Student: The target is a PCRF domain-containing protein from a Chloroflexota bacterium, possibly just one domain: MSGQDDLEAVKRYRELVLAYEALDEEIDEYIKARGGGSAAEGVDEMSPDEIVHYRDLSRRRDDLLNEMRILEQELHLNEDDDSASADG

The starting minibinder has 89 residues: NVAILVSRRIRRRGRPRLRLVLLLIDERAGRSALANVILDERGRLVSARFIRSPLSVDEGRRIARENAGPSPAMNASVEELFAAAARAQ

Co-folded model of the target and the binder:
């Protein structure tokens, strides 16, 4: 009954993961561009505007994670310890 | 045949893990299945579980073609992954 629903959920999960990883890479590149010459200068090179932008990107990444968590629960992807359950 | 639909780095209890959502195609048995497979840092199998709903072989092949990038997983793992997921039930 839910076979096609599960497939659609996996397809959406794939799209969310791809978007998450692209955004995570964008964040990483943003940080590297600001600290590209020195770690100490990297900390001082982020202006308030750049910190706000970084936070916005991070918020978008967190939103994607929230959607991914919903699908992970629907697909039961976080139930990794079956041997600990003795009632089966 | 194995196709990787999703590859996501995760952390479990502070340990890095790799989640793979796999499409398993067993041509001899005429079935396809989605599986959630967790690997450790060394690529060792931590767990494998079916995602509940079976798929037809035709649908499995179509999905695999939509994701026809390089496949690092080898064919030899299909039967072992099916067995591991079945054992985990």
């Amino acid at each position: 009954m839910s076979g096609q629903d599960d497939l659609e959920a996996v397809k959406r999960y794939r799209e969310l993961v791809l978007a998450y990883e692209a955004l995570d890479e964008e964040i990483d590149e943003y940080i590297k561009a600001r600290g590209g010459g020195s770690a100490a200068e990297g900390v001082d090179e982020m202006s308030p505007d750049e910190i706000v932008h970084y936070r916005d990107l991070s918020r978008r990444r967190d939103d994607l994670l929230n959607e991914m968590r919903i699908l992970e629960q629907e697909l039961h992807l976080n139930e990794d310890d079956d041997s600990a359950s003795a009632d089966g | 045949n194995v196709a990787i639909l999703v590859s996501r780095r995760i952390r479990r209890r502070g340990r890095p893990r790799l989640r793979l959502v796999l499409l398993l195609i067993d041509e001899r048995a005429g079935r396809s299945a989605l599986a959630n497979v967790i690997l450790d840092e060394r690529g060792r199998l931590v767990s494998a579980r079916f995602i509940r709903s079976p798929l037809s072989v035709d649908e499995g092949r179509r999905i695999a073609r939509e994701n026809a990038g390089p496949s690092p997983a080898m064919n030899a793992s299909v039967e072992e992954l099916f067995a591991a997921a079945a054992r985990a039930q």

Where do they meet?

Tutor: Binder strands lie against target helices bearing L7, V10, R14, V17, M68 and E72, and an acidic stretch after L77. Every structure and binding verdict here comes from computation, not measurement.

Student: The first mutant is R8K, R9K, I51L. Binder R8 touches target V17 and M68 and pairs with E72, R9 grazes E21, and I51 contacts D6 and L77. What happens?

Tutor: Predicted affinity holds steady, so the start remains the parent. K9 and L51 touch little, but K8 keeps the packing and salt bridge, suggesting either long, positive side chain serves.

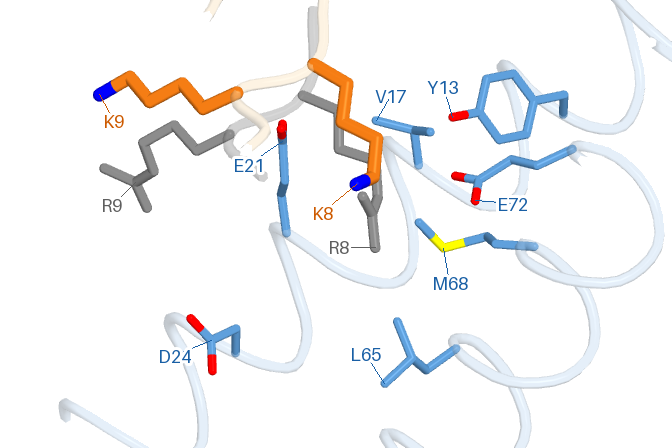
R8K and R9K near target V17, M68 and E72, with old side chains gray, new ones orange and target residues blue. Throughout, dashed lines are the polar contacts of just the one model drawn; only those that persist from model to model count as bonds in the text.

Student: What about L5Q, R8Y, R12I, E59V? Besides R8's contacts, L5 touches target V10, R12 pairs with D80, and E59 is free.

Tutor: Predicted affinity falls sharply. The binder shifts, and Y8 adds packing against target Y20, but the bridges to E72 and D80 vanish, a plausible cost.

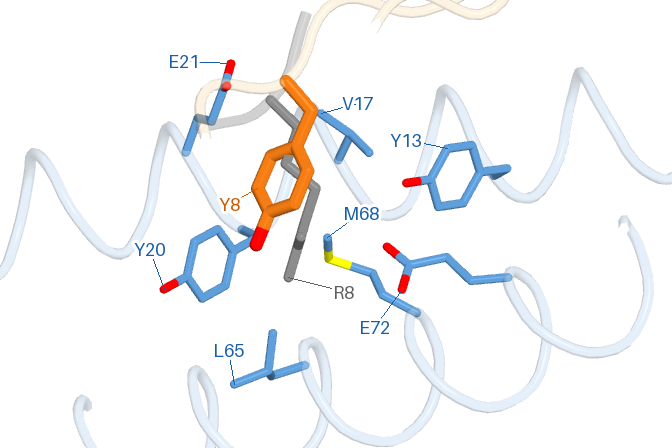
R8Y near target V17, Y20 and E72.

Student: And L5S, S7D, R49K? L5 rests on target V10, S7 brushes V17 and E21, and R49 lies against E79.

Tutor: This is expected to be a much weaker binder. K49 pairs with target E79, but S5 loses V10 as the binder moves. Placing D7 near acidic E21 may also hurt.

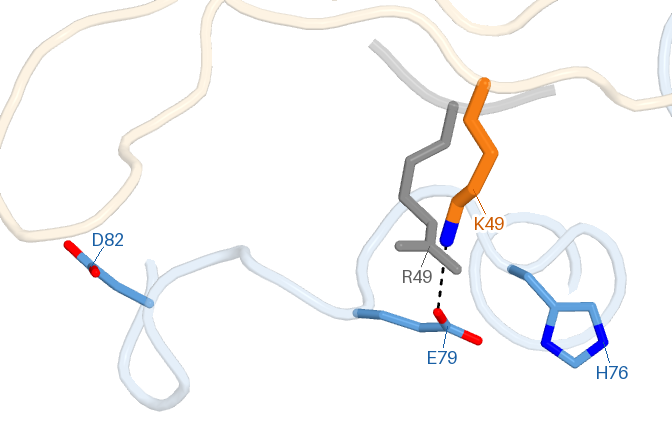
R49K near target E79.

Student: R8S, N36T, A88L alters the E72 partner, N36, which hydrogen-bonds to target L77's backbone, and noncontacting A88.

Tutor: Predicted affinity falls steeply, and no reliable pose emerges. Serine is probably too short and neutral to replace R8, though the mutations aren't separable.

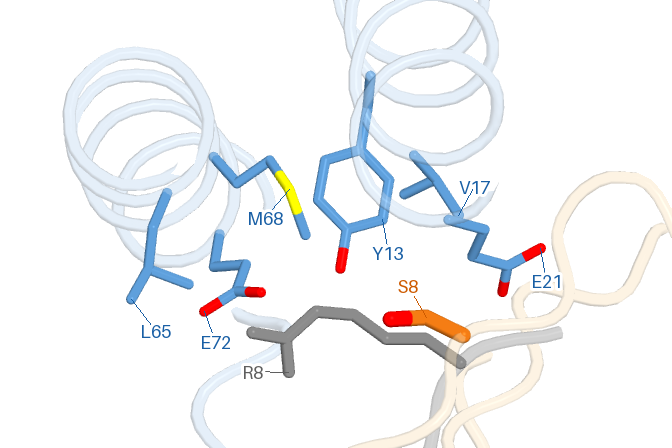
R8S with target V17, M68 and E72.

Student: How about R52E, S53Y, E59I, E66Y? R52 skims target D6, E74 and H76, S53 hydrogen-bonds to G3 and D6, and neither glutamate makes contact.

Tutor: Predicted affinity falls. In a shifted pose, Y53 loses those bonds and E52 sits near target D6, where like charges probably repel.

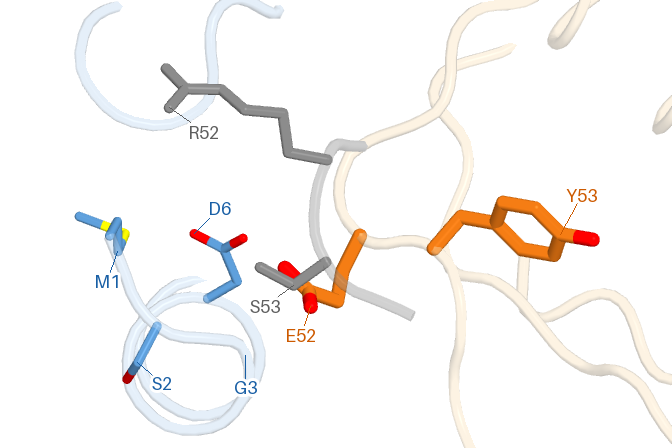
S53Y and R52E near target G3 and D6, with the old binder laid onto the new pose.

Student: Then I4E, R12V, L39I, A76I? Only R12 has a steady partner, target D80.

Tutor: Predicted affinity rises, and this becomes the parent. V12 rests against target D81, while binder S47 bonds to D80 and N67 to R14 through a backbone hydrogen bond. The repositioning may matter more than any single mutation.

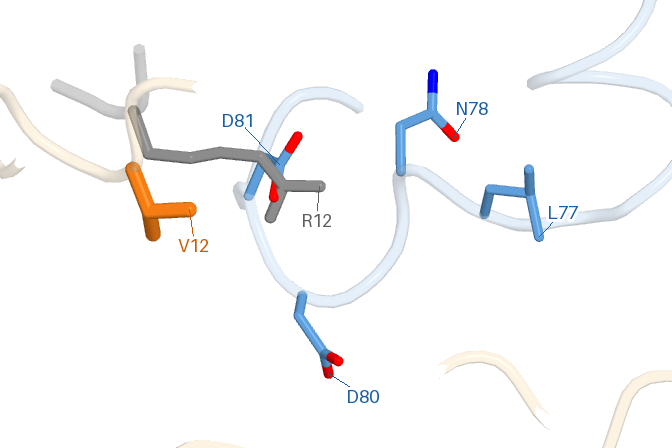
R12V near target D80 and D81.

Student: On that parent, V12L, R62Y, N67Q? V12 and N67 have those contacts, and R62 grazes target L7.

Tutor: A weaker binder is expected. L12 still touches target D81 and Y62 touches nothing. Q67 trades the R14 bond for packing on K11, perhaps a poor exchange.

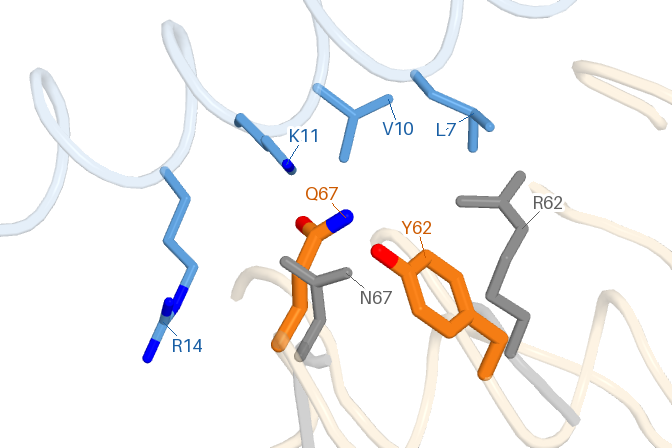
N67Q and R62Y near target L7, K11 and R14.

Student: What of S7E, R8M, R19K, A68D? R8 bridges to target E72; R19 holds E72, D81 and L77; S7 skims V17 and E21, and A68 skims R14.

Tutor: Predicted affinity falls a long way. M8 keeps its packing without the bridge, and K19 loses target D81. Greasy contact alone seems insufficient at position 8.

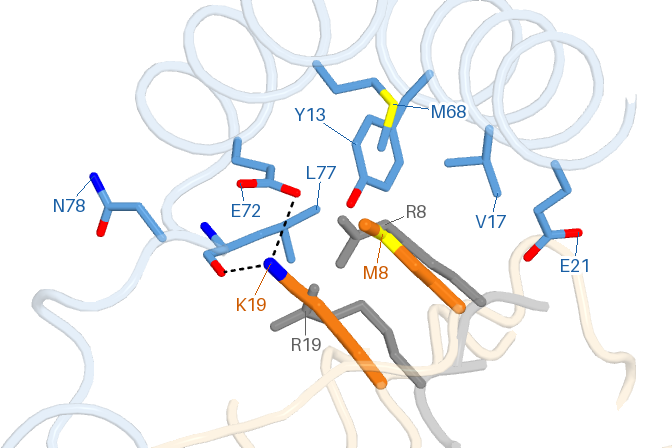
R8M and R19K near target M68, E72 and L77.

Student: Consider V21A, S47E, I51V, R52K, whose original residues contact target V10, D80, L77 and G3, respectively.

Tutor: The expected result is a far weaker binder, with no trustworthy pose. Shrinking two hydrophobic residues and putting an acid by target D80 could both contribute.

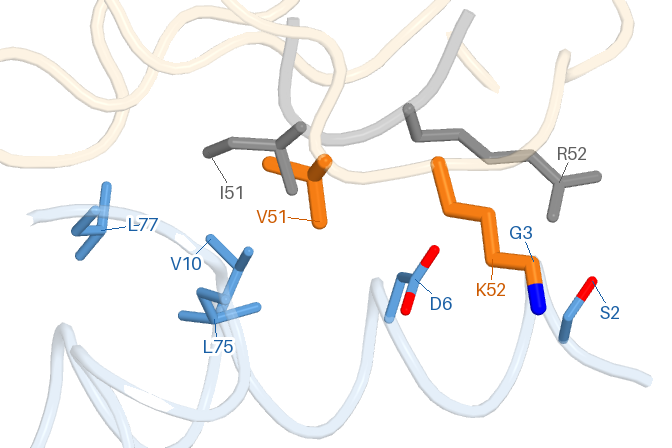
R52K and I51V with target G3, D6 and L77.

Student: And V12Y, R19K, I38L, R52K? V12 touches target D81, I38 D80 and R52 G3, while R19 has its two salt bridges.

Tutor: Predicted affinity falls heavily. Y12 keeps target D81 and K52 reaches D6, but L38 loses contact and K19 forms neither bridge. Arginine's broad charged tip may span partners that lysine cannot.

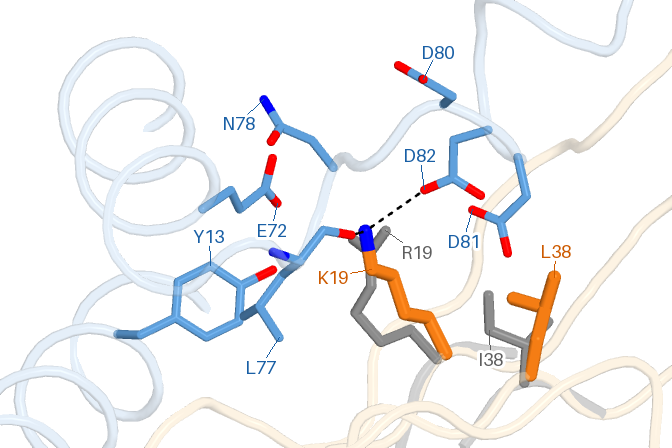
R19K and I38L near target E72, D80 and D81.

Student: What does R13K, R52I, I63R do? R13 pairs with target D82, R52 touches G3, and I63 touches L7.

Tutor: It is expected to be a much weaker binder. I52 meets target D6 and L7, but K13 loses D82, and R63 puts charge against greasy L7. Either could explain it.

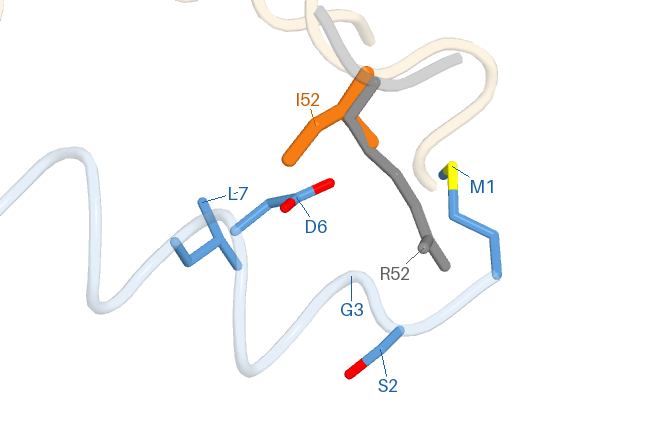
R52I near target G3, D6 and L7.

Student: V6A, I38M, E66D? V6 nestles among target Y13, R14 and V17, I38 touches D80, and E66 is free.

Tutor: Predicted affinity is about unchanged, so the parent stays. A6 still meets target Y13 and R14, and M38 merely brushes D81. Both positions seem somewhat forgiving.

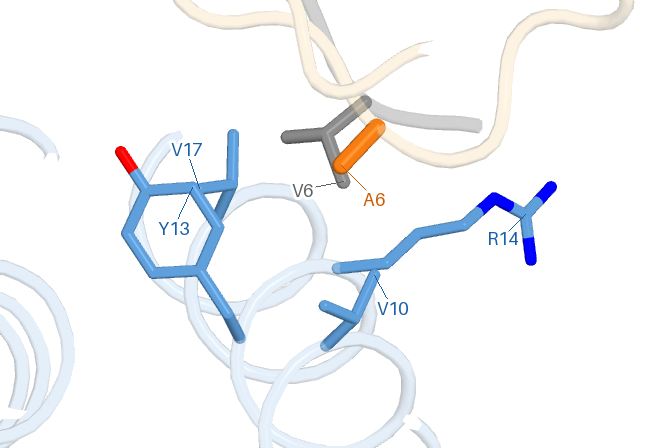
V6A near target Y13, R14 and V17.

Student: How does V12E, R49M, R62Q fare? V12 touches target D81, R49 pairs with D80, and R62 grazes L7.

Tutor: Predicted affinity falls. M49 loses the bridge, and E12 barely reaches target N78 and D80. Removing positive charge and adding negative probably suits this acidic stretch poorly.

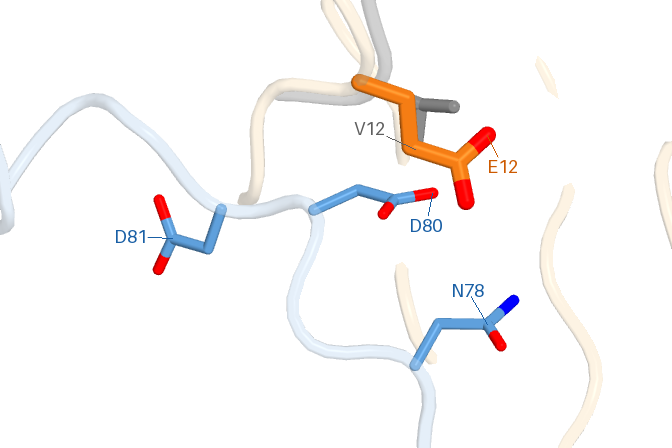
V12E near target N78, D80 and D81.

Student: And S7M, N36L, I63K? S7 skims target V17 and E21, N36 bonds to L77's backbone, and I63 touches L7.

Tutor: Expect a far weaker binder. The pose moves, L36 packs against target L77 but cannot hydrogen-bond, and K63 approaches K11, likely causing repulsion.

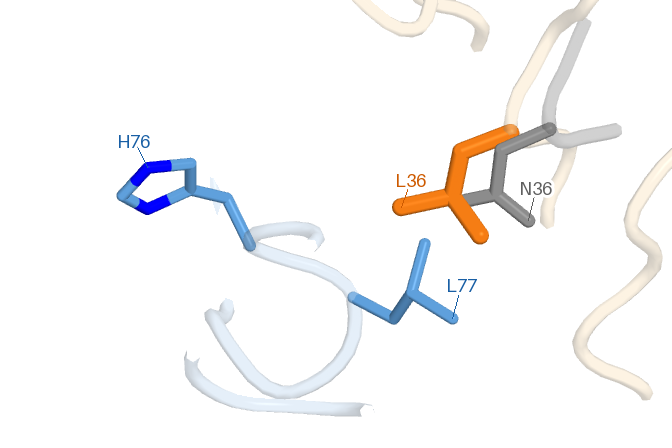
N36L near target H76 and L77.

Student: What about V2Q, I51V, S71R? Only I51 makes steady contact, with target L77.

Tutor: Predicted affinity falls. Q2 and R71 touch nothing, while V51 meets target L75 instead, perhaps being too short for L77.

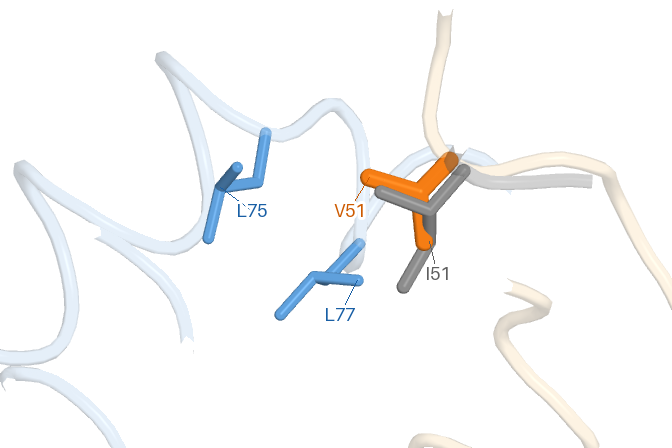
I51V near target L75 and L77.

Student: And V2Q, F50L, R62A? V2 and F50 lack partners, and R62 grazes target L7.

Tutor: This is expected to be a stronger binder and becomes the parent. Q2 only brushes target L7, and L50 and A62 touch nothing, so their contacts don't explain it. The pose shifts, however: binder E4 now meets L7 and pairs with R14, and R8 bonds to G88's backbone.

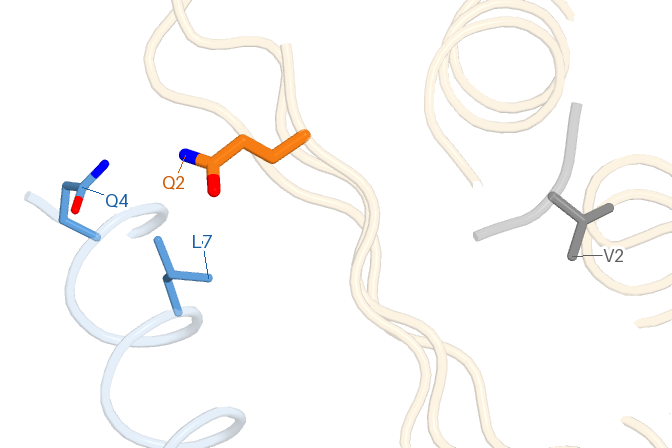
V2Q near target Q4 and L7, with the old binder laid onto the new pose.

Student: From there, Q2E, V12A, R13D, I25V? Q2 and I25 touch target L7, V12 contacts D82 and A86, and R13 pairs with D82.

Tutor: Predicted affinity falls sharply. D13 faces target D82 with like charge, A12 and V25 lose packing, and binder E4 loses its contacts in the shifted pose. Repulsion and lost bulk probably combine.

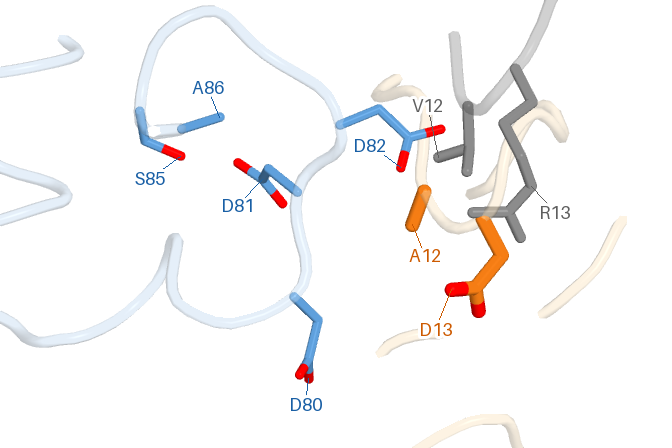
V12A and R13D near target D82 and A86.

Student: What of S7T, R8L, L23R, R52M? S7 skims target V17 and E21, R8 holds E72 and G88, L23 covers D6, L7 and V10, and R52 pairs with D6.

Tutor: A much weaker binder is predicted. L8 and M52 keep packing but lose their bridges, and R23 leaves the target's hydrophobic patch, which probably prefers leucine.

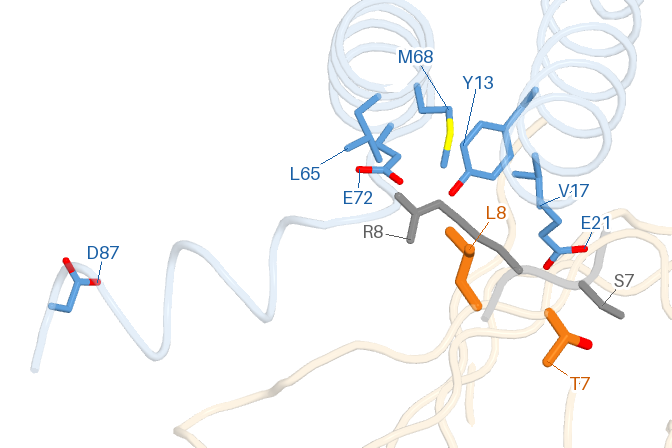
R8L and S7T near target V17, E21 and E72.

Student: Which design comes out best?

Tutor: The one carrying V2Q, I4E, R12V, L39I, F50L, R62A and A76I: NQAELVSRRIRVRGRPRLRLVLLLIDERAGRSALANVIIDERGRLVSARLIRSPLSVDEGRAIARENAGPSPAMNISVEELFAAAARAQ

Its modelled interface is confident, and its predicted affinity is far above the start's.

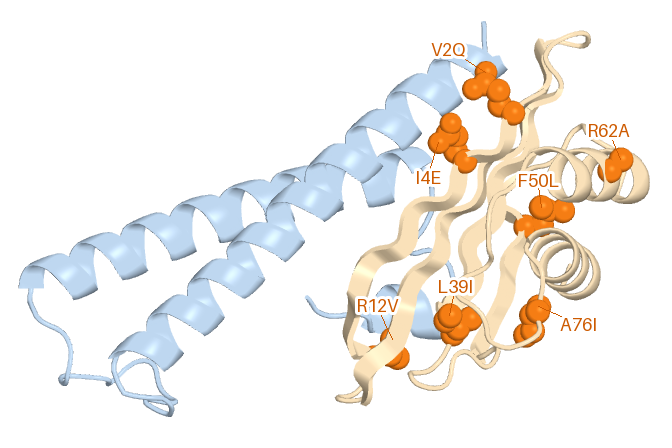
The final complex, target pale blue and binder pale orange, with side chains that differ from the start as orange spheres.

Student: So what does this target want?

Tutor: Mutations came in groups, so single-position lessons are inferences. The predictions favor a long, positive side chain at binder position 8, lying across target V17 and M68 to reach E72. They favor arginines at 13, 49 and 52 for target D82, D80 and D6, arginine at 19 for N78, and glutamate at 4 for R14.

Hydrophobic binder residues supply the packing: L23 and I25 at target L7, V21 and I51 at L77, valine at 12 by D82 and A86, and valine or alanine at 6 by Y13. Polar N36 adds a hydrogen bond.

The predictions argue against neutralizing position 8, putting acids beside the target's acids, placing positive charge at 23 or 63, and shortening 51.